The target was a MarR family DNA-binding transcriptional regulator from Herbiconiux: MPNTDETAGRAVLDALVRLRVAEDEKRKVVKVQTGLSENDQEALRVVVDGGASGEPVGPAHLAKALEITGASITVMLDRLEKRGLLRRAASTTDRRALLLRPTEAGIALSAAANATSTASDRLFDTLPAENAAIITQFLERLSETVAQPLAPAV

The starting design was a 73-residue minibinder: SMEELKRFAERIIEESERVAEEKGGEEALLFAASRAREFVIKLIEALERGEDVKEAEFYLDALAKVLEKIKNA

The two are predicted to dock like this:
């Protein structure tokens, strides 16, 4: 078995993919329970990215980015704000303009969704085998835990 | 650095417990797993930079235990 080579790093990448699949399946369950659509999740991503870049966006920009109507954006923002994922705030430079700011919960949700998509495959090529094995086992435990249905609430 | 990773893991644990209380176990499992995946990527980046991450296994185990606690709650 290779010690620090491509095979060990590939196992980590494969385990990350399997975890992502388990998360996607769990997200469908959460979506049914919470009502948060794929469009809602994309809107949240745009809002979080704007906050992180120091260039927050307003409702009109968001509607344009998502290619939906202003009425649709209003309904969506009401839902996301009620869920505590973002809030409307007055611009610091133009008090009549409204900007969208994510909450801590919104940032956390968006960051978790983005993490895998930004990882470079090259990061995995140089992992020492012992580190890769530990990480792989951890990711497999997570995938199994996430995939299992919860017991009914008591 | 390992200090930053420690703070990140501790925040995941704390916030996951809060999500479980406020929104339920399914949302908490998704939250914790997604954030733990992010922790792993940051850990791998630290390893690539040659940083000493000897305590990482402890925090990986702690994160896994939080998910198990949420599942069994």

The site was largely helical. It combined a hydrophobic surface, including target L16, L19, L123, F124, L127, I135 and F138, with charged residues such as E23, K26, R83, E104 and R141. The binder met it mainly through its second and third helices. All structures and binding changes described here were computational predictions, not experimental observations. Each variant was built on, and compared with, the best design so far, termed the baseline.

R37L/L43S/L60W replaced binder R37, which lay against target L16 and L19 and formed a salt bridge with E23, along with L43 and L60, which touched target I135 and F138, respectively. Predicted binding fell far below the baseline. No reliable pose emerged, so the effects of losing a charge, losing a hydrophobic contact and adding bulk could not be separated.

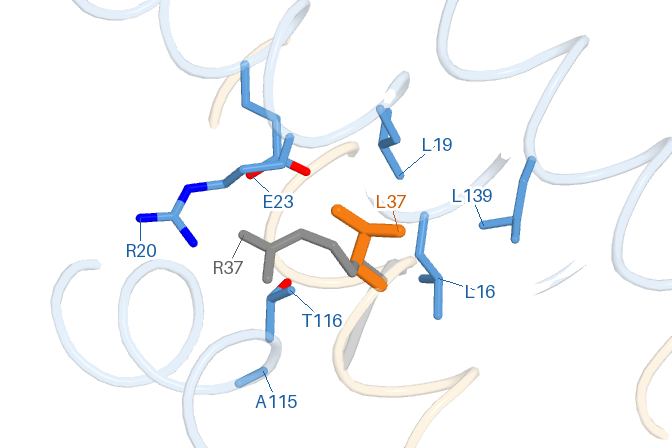
R37L on the baseline pose, with the old side chain in gray, the new one in orange and target residues, including L16, L19 and E23, in blue. The close-ups each come from a single predicted structure, whose polar contacts are dashed; a bond that most other predictions lack is treated as absent in the text.

In E26K/L30F/D61S, the original E26 and D61 formed salt bridges with target K26 and R141, while L30 rested on target E23, K26 and R27. The variant behaved in the model as a severely compromised binder, without a dependable pose. Removing two acidic partners of basic target residues may have contributed.

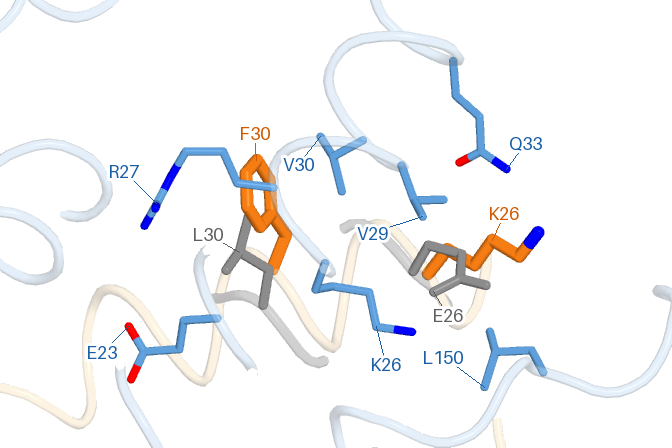
L30F and E26K on the baseline pose, near target E23, K26, R27 and V30.

I44M/L47V altered two hydrophobic residues of helix 2: I44 contacted target L123, F124 and L127, and L47 contacted target L127 and N131. The variant was predicted to perform far worse than the baseline and could not be placed with confidence. Both replacements were nonpolar, suggesting that shape mattered as well as hydrophobicity.

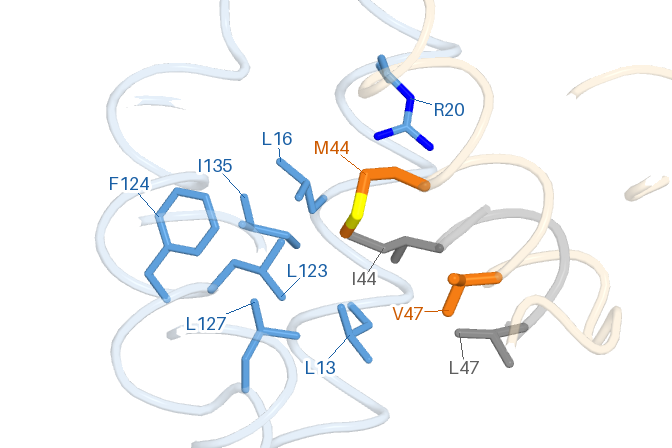
I44M and L47V beside target L123, F124, L127 and I135.

I44Q/A64R changed the same isoleucine together with A64, which sat against target F138. Relative to the baseline, it greatly weakened the computed association. The pose was uncertain, but an amide and a charged group would both be expected to suit these hydrophobic surfaces poorly.

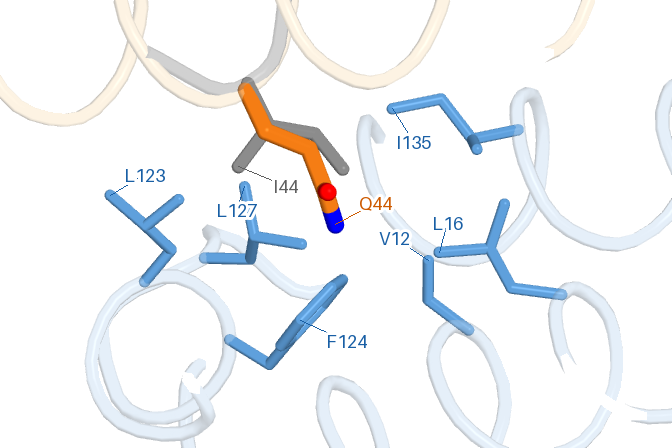
I44Q on the baseline pose, near target L123, F124 and L127.

E26M/L29F/V40L replaced the binder's partner for target K26, as well as L29, which touched target L150, and V40, which touched target F138 and L139. The predicted consequence was much weaker binding, with no trustworthy pose. Either the missing charge or crowding by the larger side chains could have been responsible.

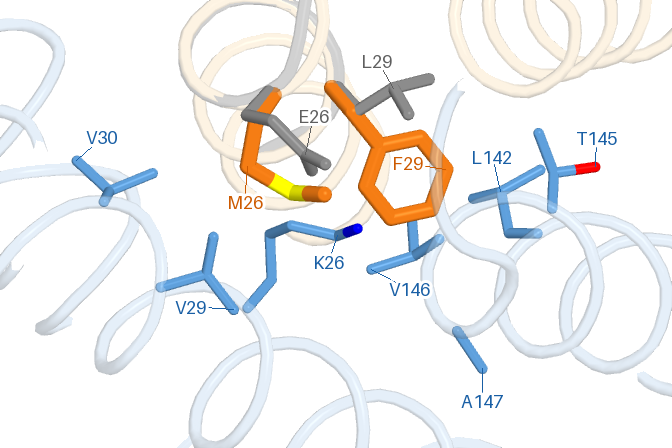
E26M and L29F on the baseline pose, near target K26, V29 and V146.

E26D/E27R shortened the acid paired with target K26 and reversed the charge of binder E27, which contacted target T34 and formed a salt bridge with R83. Modelled binding dropped sharply from the baseline. The geometry was unresolved, although a shorter reach at position 26 and repulsion from target R83 were both plausible causes.

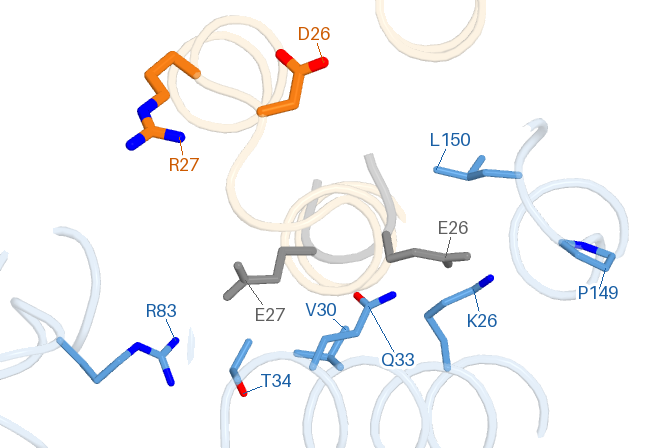
E26D and E27R on the baseline pose, near target K26, T34 and R83.

E26N changed only the glutamate that paired with target K26 and lay against V29 and L150. This variant was predicted to be a much poorer binder and had no reliable pose. The single mutation suggested that the charge or length of E26 mattered, consistent with the three earlier variants that replaced it.

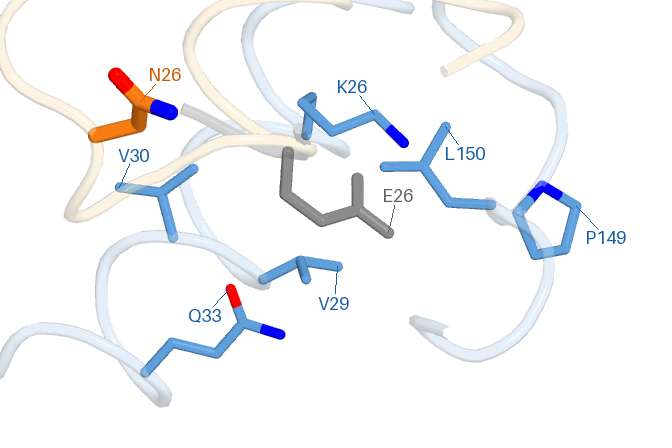
E26N on the baseline pose, near target K26, V29 and L150.

A33F/E48I enlarged A33, which only grazed target L19, E23, L142 and V146, and replaced E48, which rested on target L123. Computed performance was far below the baseline, and the binder's placement was uncertain. The space around A33 may have been too small for a phenyl ring, though E48I could also have contributed.

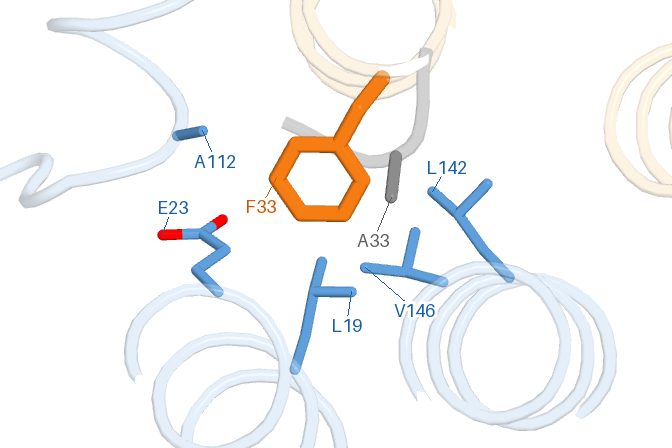
A33F among target L19, E23, L142 and V146.

K23Q replaced a helix 1 lysine that donated a hydrogen bond to the backbone of target R83. It strengthened the predicted association and became the baseline. Binder Q23 made no persistent target contact, and binder E45 lost its contact with target L123, so the contacts did not explain the gain. Removing a positive charge near target R83 was one possible benefit.

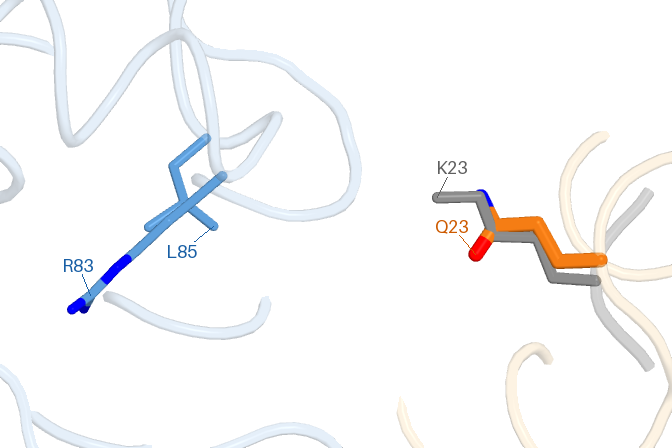
K23Q beside target R83 and L85.

L30D put an acid in place of the leucine lying across target E23, K26 and R27. The expected consequence was greatly weakened binding, and no dependable pose was found. Leucine probably covered the nonpolar stems of these charged residues, which a short carboxylate side chain could not do.

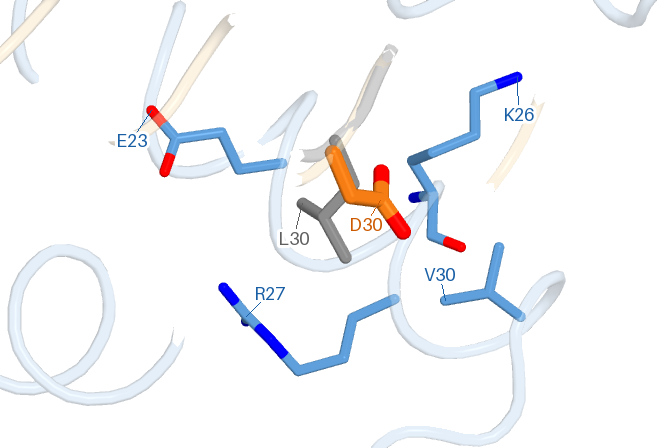
L30D on the baseline pose, near target E23, K26, R27 and V30.

L30Y/S34R enlarged both that leucine and S34, which hydrogen-bonded to target E23. Predicted binding was down steeply against the baseline. New contacts could not be assigned reliably, but two bulky replacements one helical turn apart may have crowded the interface.

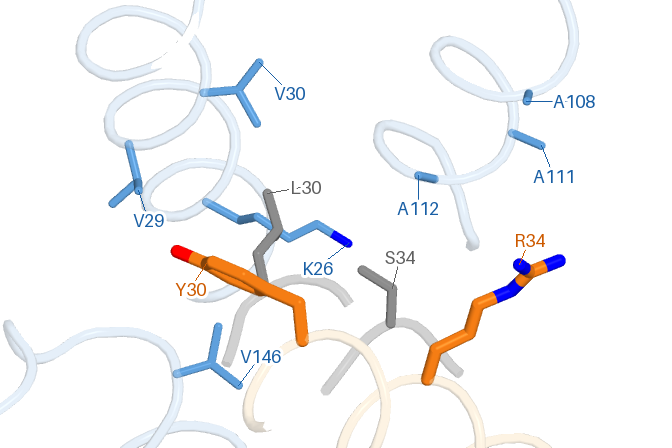
L30Y and S34R near target K26, V30, A108 and A112.

L60W, now made alone, replaced a helix 3 leucine that contacted target F138. The variant behaved computationally as a badly compromised binder with no well-defined pose. Tryptophan was probably too large for this position, despite the prospect of an aromatic partner.

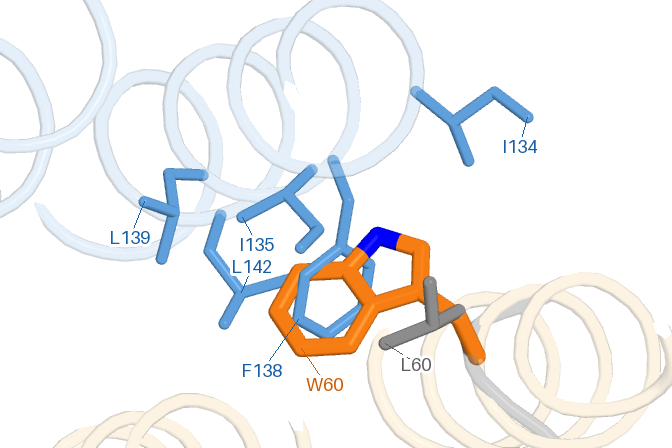
L60W on the baseline pose, near target I134, I135 and F138.

A36S/L47I altered A36, against target F138, and L47, against target L127 and N131. The variant was predicted to outperform the baseline, and both mutations were carried forward. S36 retained its contact, while I47 kept both partners and added target P128. Elsewhere, binder A33 settled against target E23, while binder E26 and L67 lost contact with target V29 and T145. Isoleucine may have fitted this edge of the site better, but neither mutation was tested alone.

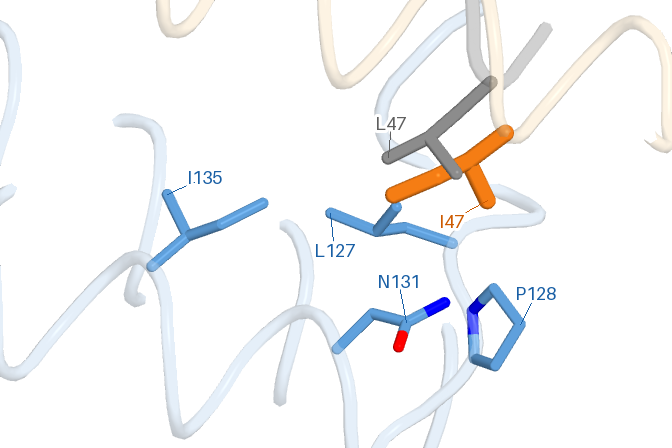
L47I beside target L127, P128, N131 and I135.

G25P/A33V/S34Q changed three small residues of helix 2. A33 contacted target E23, whereas G25 only brushed target L150, and S34 by now only brushed target E23 and N114. The mutations greatly weakened the modelled association. P25 met target L150, V33 met target L19, E23 and V146, and Q34 met target A112. However, binder E26 lost its packing against target K26 and its hydrogen bond to the L150 backbone, and binder L29 shifted from target L150 to V146. The new contacts apparently came at the expense of existing ones.

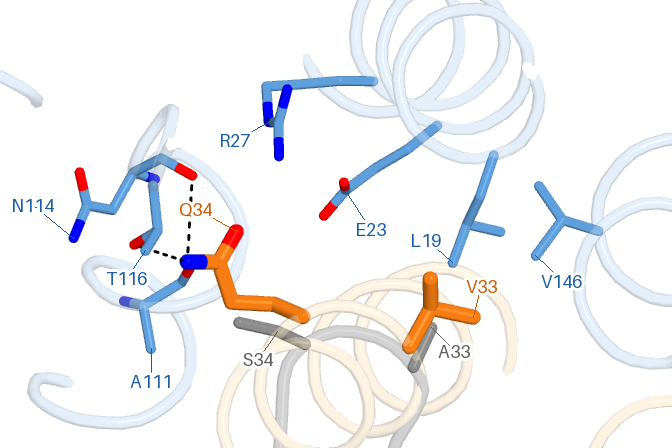
S34Q and A33V near target L19, E23, R27 and V146.

A33V alone added two methyl groups to the alanine facing target E23. The predicted consequence was weaker binding. Valine again reached target L19, E23 and V146, while binder E26 exchanged its packing on target K26 for V30 and binder L29 lost target L150. Together with the variant containing A33F, this suggested that bulk at position 33 displaced the start of helix 2.

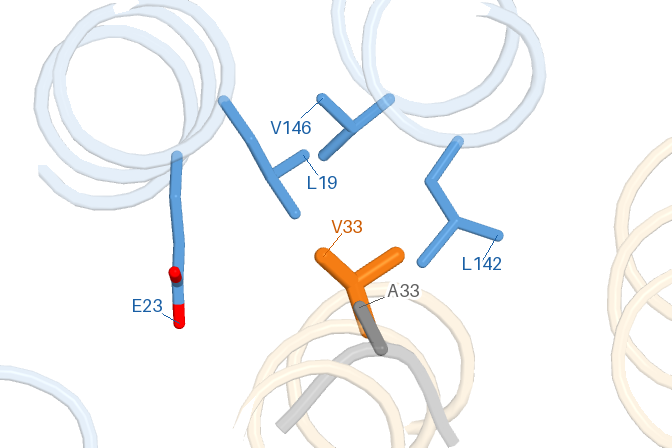
A33V among target L19, E23, L142 and V146.

R37T shortened the arginine that lay along target L16, L19 and R20 and paired with E23. Computed binding fell far below the baseline. Threonine made only glancing contacts, binder E26 lost its hydrogen bond to target L150, and binder V40 lost target L139. Arginine probably served twice over, its aliphatic stem covering the leucines and its charged tip engaging the glutamate.

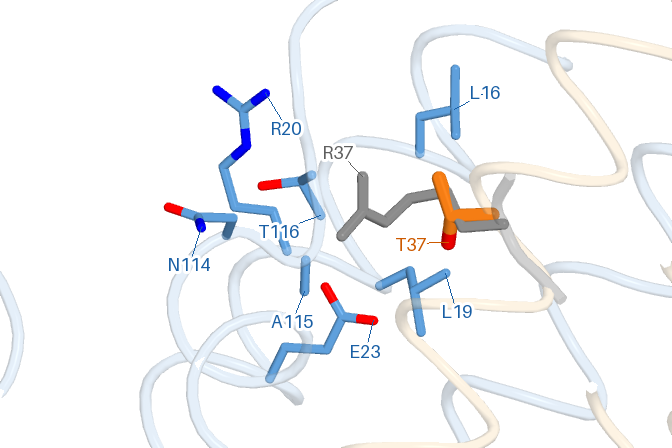
R37T near target L16, L19, R20 and E23.

In E27I/S34Q/V66L, the original E27 rested on target V30, S34 grazed target E23 and N114, and V66 had no lasting target contact. The variant behaved in the model as an improved binder and became the baseline. I27 contacted target V30, A105 and L109, while Q34 hydrogen-bonded to target R27 and touched A108. L66 stayed out of contact, and binder F31 lost target A108. Isoleucine plausibly suited its nonpolar neighbours better than glutamate had, but the gain could not be assigned to one mutation.

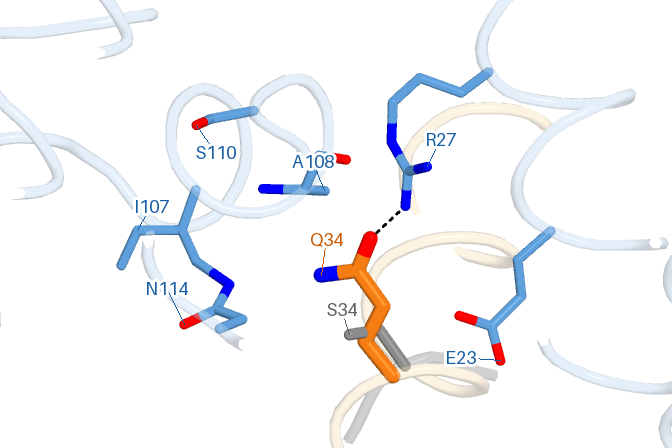
S34Q near target E23, R27, A108 and N114.

V19W/A64Y introduced aromatic rings at V19, which touched target E104, and A64, which touched target F138 and R141. The variant was predicted to perform much worse than the baseline. W19 reached target A108 and L109, and Y64 added target L142, but binder Q23 and I27 lost target A105 and binder F31 lost target E104. One or both rings may have pushed neighbouring residues away from the target.

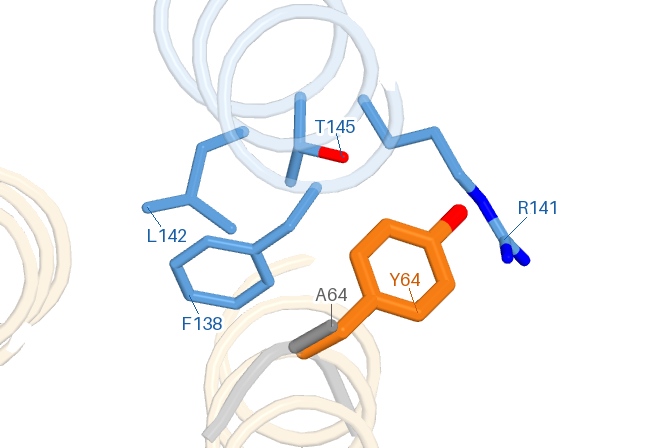
A64Y beside target F138, R141, L142 and T145.

L30Q replaced the leucine spanning target E23, K26, R27 and V30. Relative to the baseline, it severely weakened the predicted association. Glutamine contacted target A112 instead, and binder I27 lost target V30 and A105. With the aspartate, phenylalanine and tyrosine variants, this pointed to a need for a medium-sized aliphatic side chain.

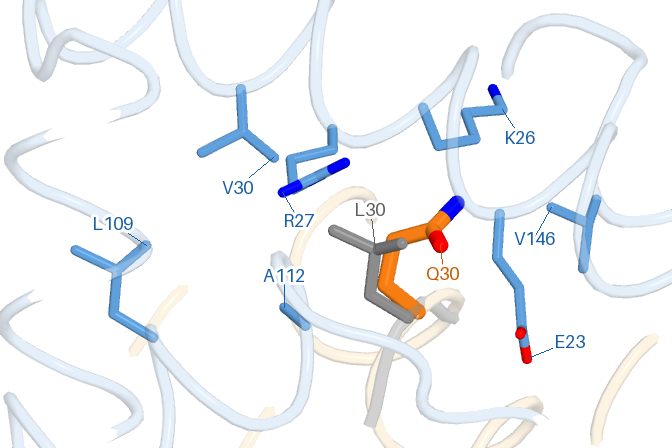
L30Q near target E23, K26, R27, V30 and A112.

The best design carried K23Q/E27I/S34Q/A36S/L47I/V66L, had a confidently modelled interface and was predicted to bind far better than the starting design: SMEELKRFAERIIEESERVAEEQGGEIALLFAAQRSREFVIKLIEAIERGEDVKEAEFYLDALAKLLEKIKNA

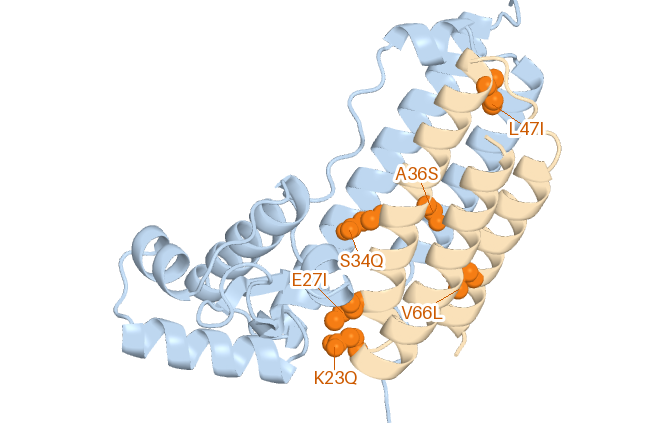
The final complex, with the target in pale blue, the binder in pale orange and the side chains that differ from the start as orange spheres.

Overall, the predictions favored a binder whose second helix carried the interface. Single mutations gave the clearest support for a glutamate at position 26 to pair with target K26, a leucine at 30 to cover the stems of charged target residues, a small alanine at 33, and an arginine at 37 to span target L16 and L19 and pair with E23. Helix 3 favored leucine over tryptophan at 60, against target F138, and helix 1 favored glutamine over lysine at 23.

Combined mutations gave less direct support for isoleucine at binder positions 27, 44 and 47, a hydrogen-bonding glutamine at 34, compact residues at 36, 40 and 64, and an acid at 61 facing target R141. The predictions disfavored removing the salt bridges at 26 and 37, placing polar side chains at 30 and probably 44, and introducing large aromatic rings into the interface, even where these made additional contacts.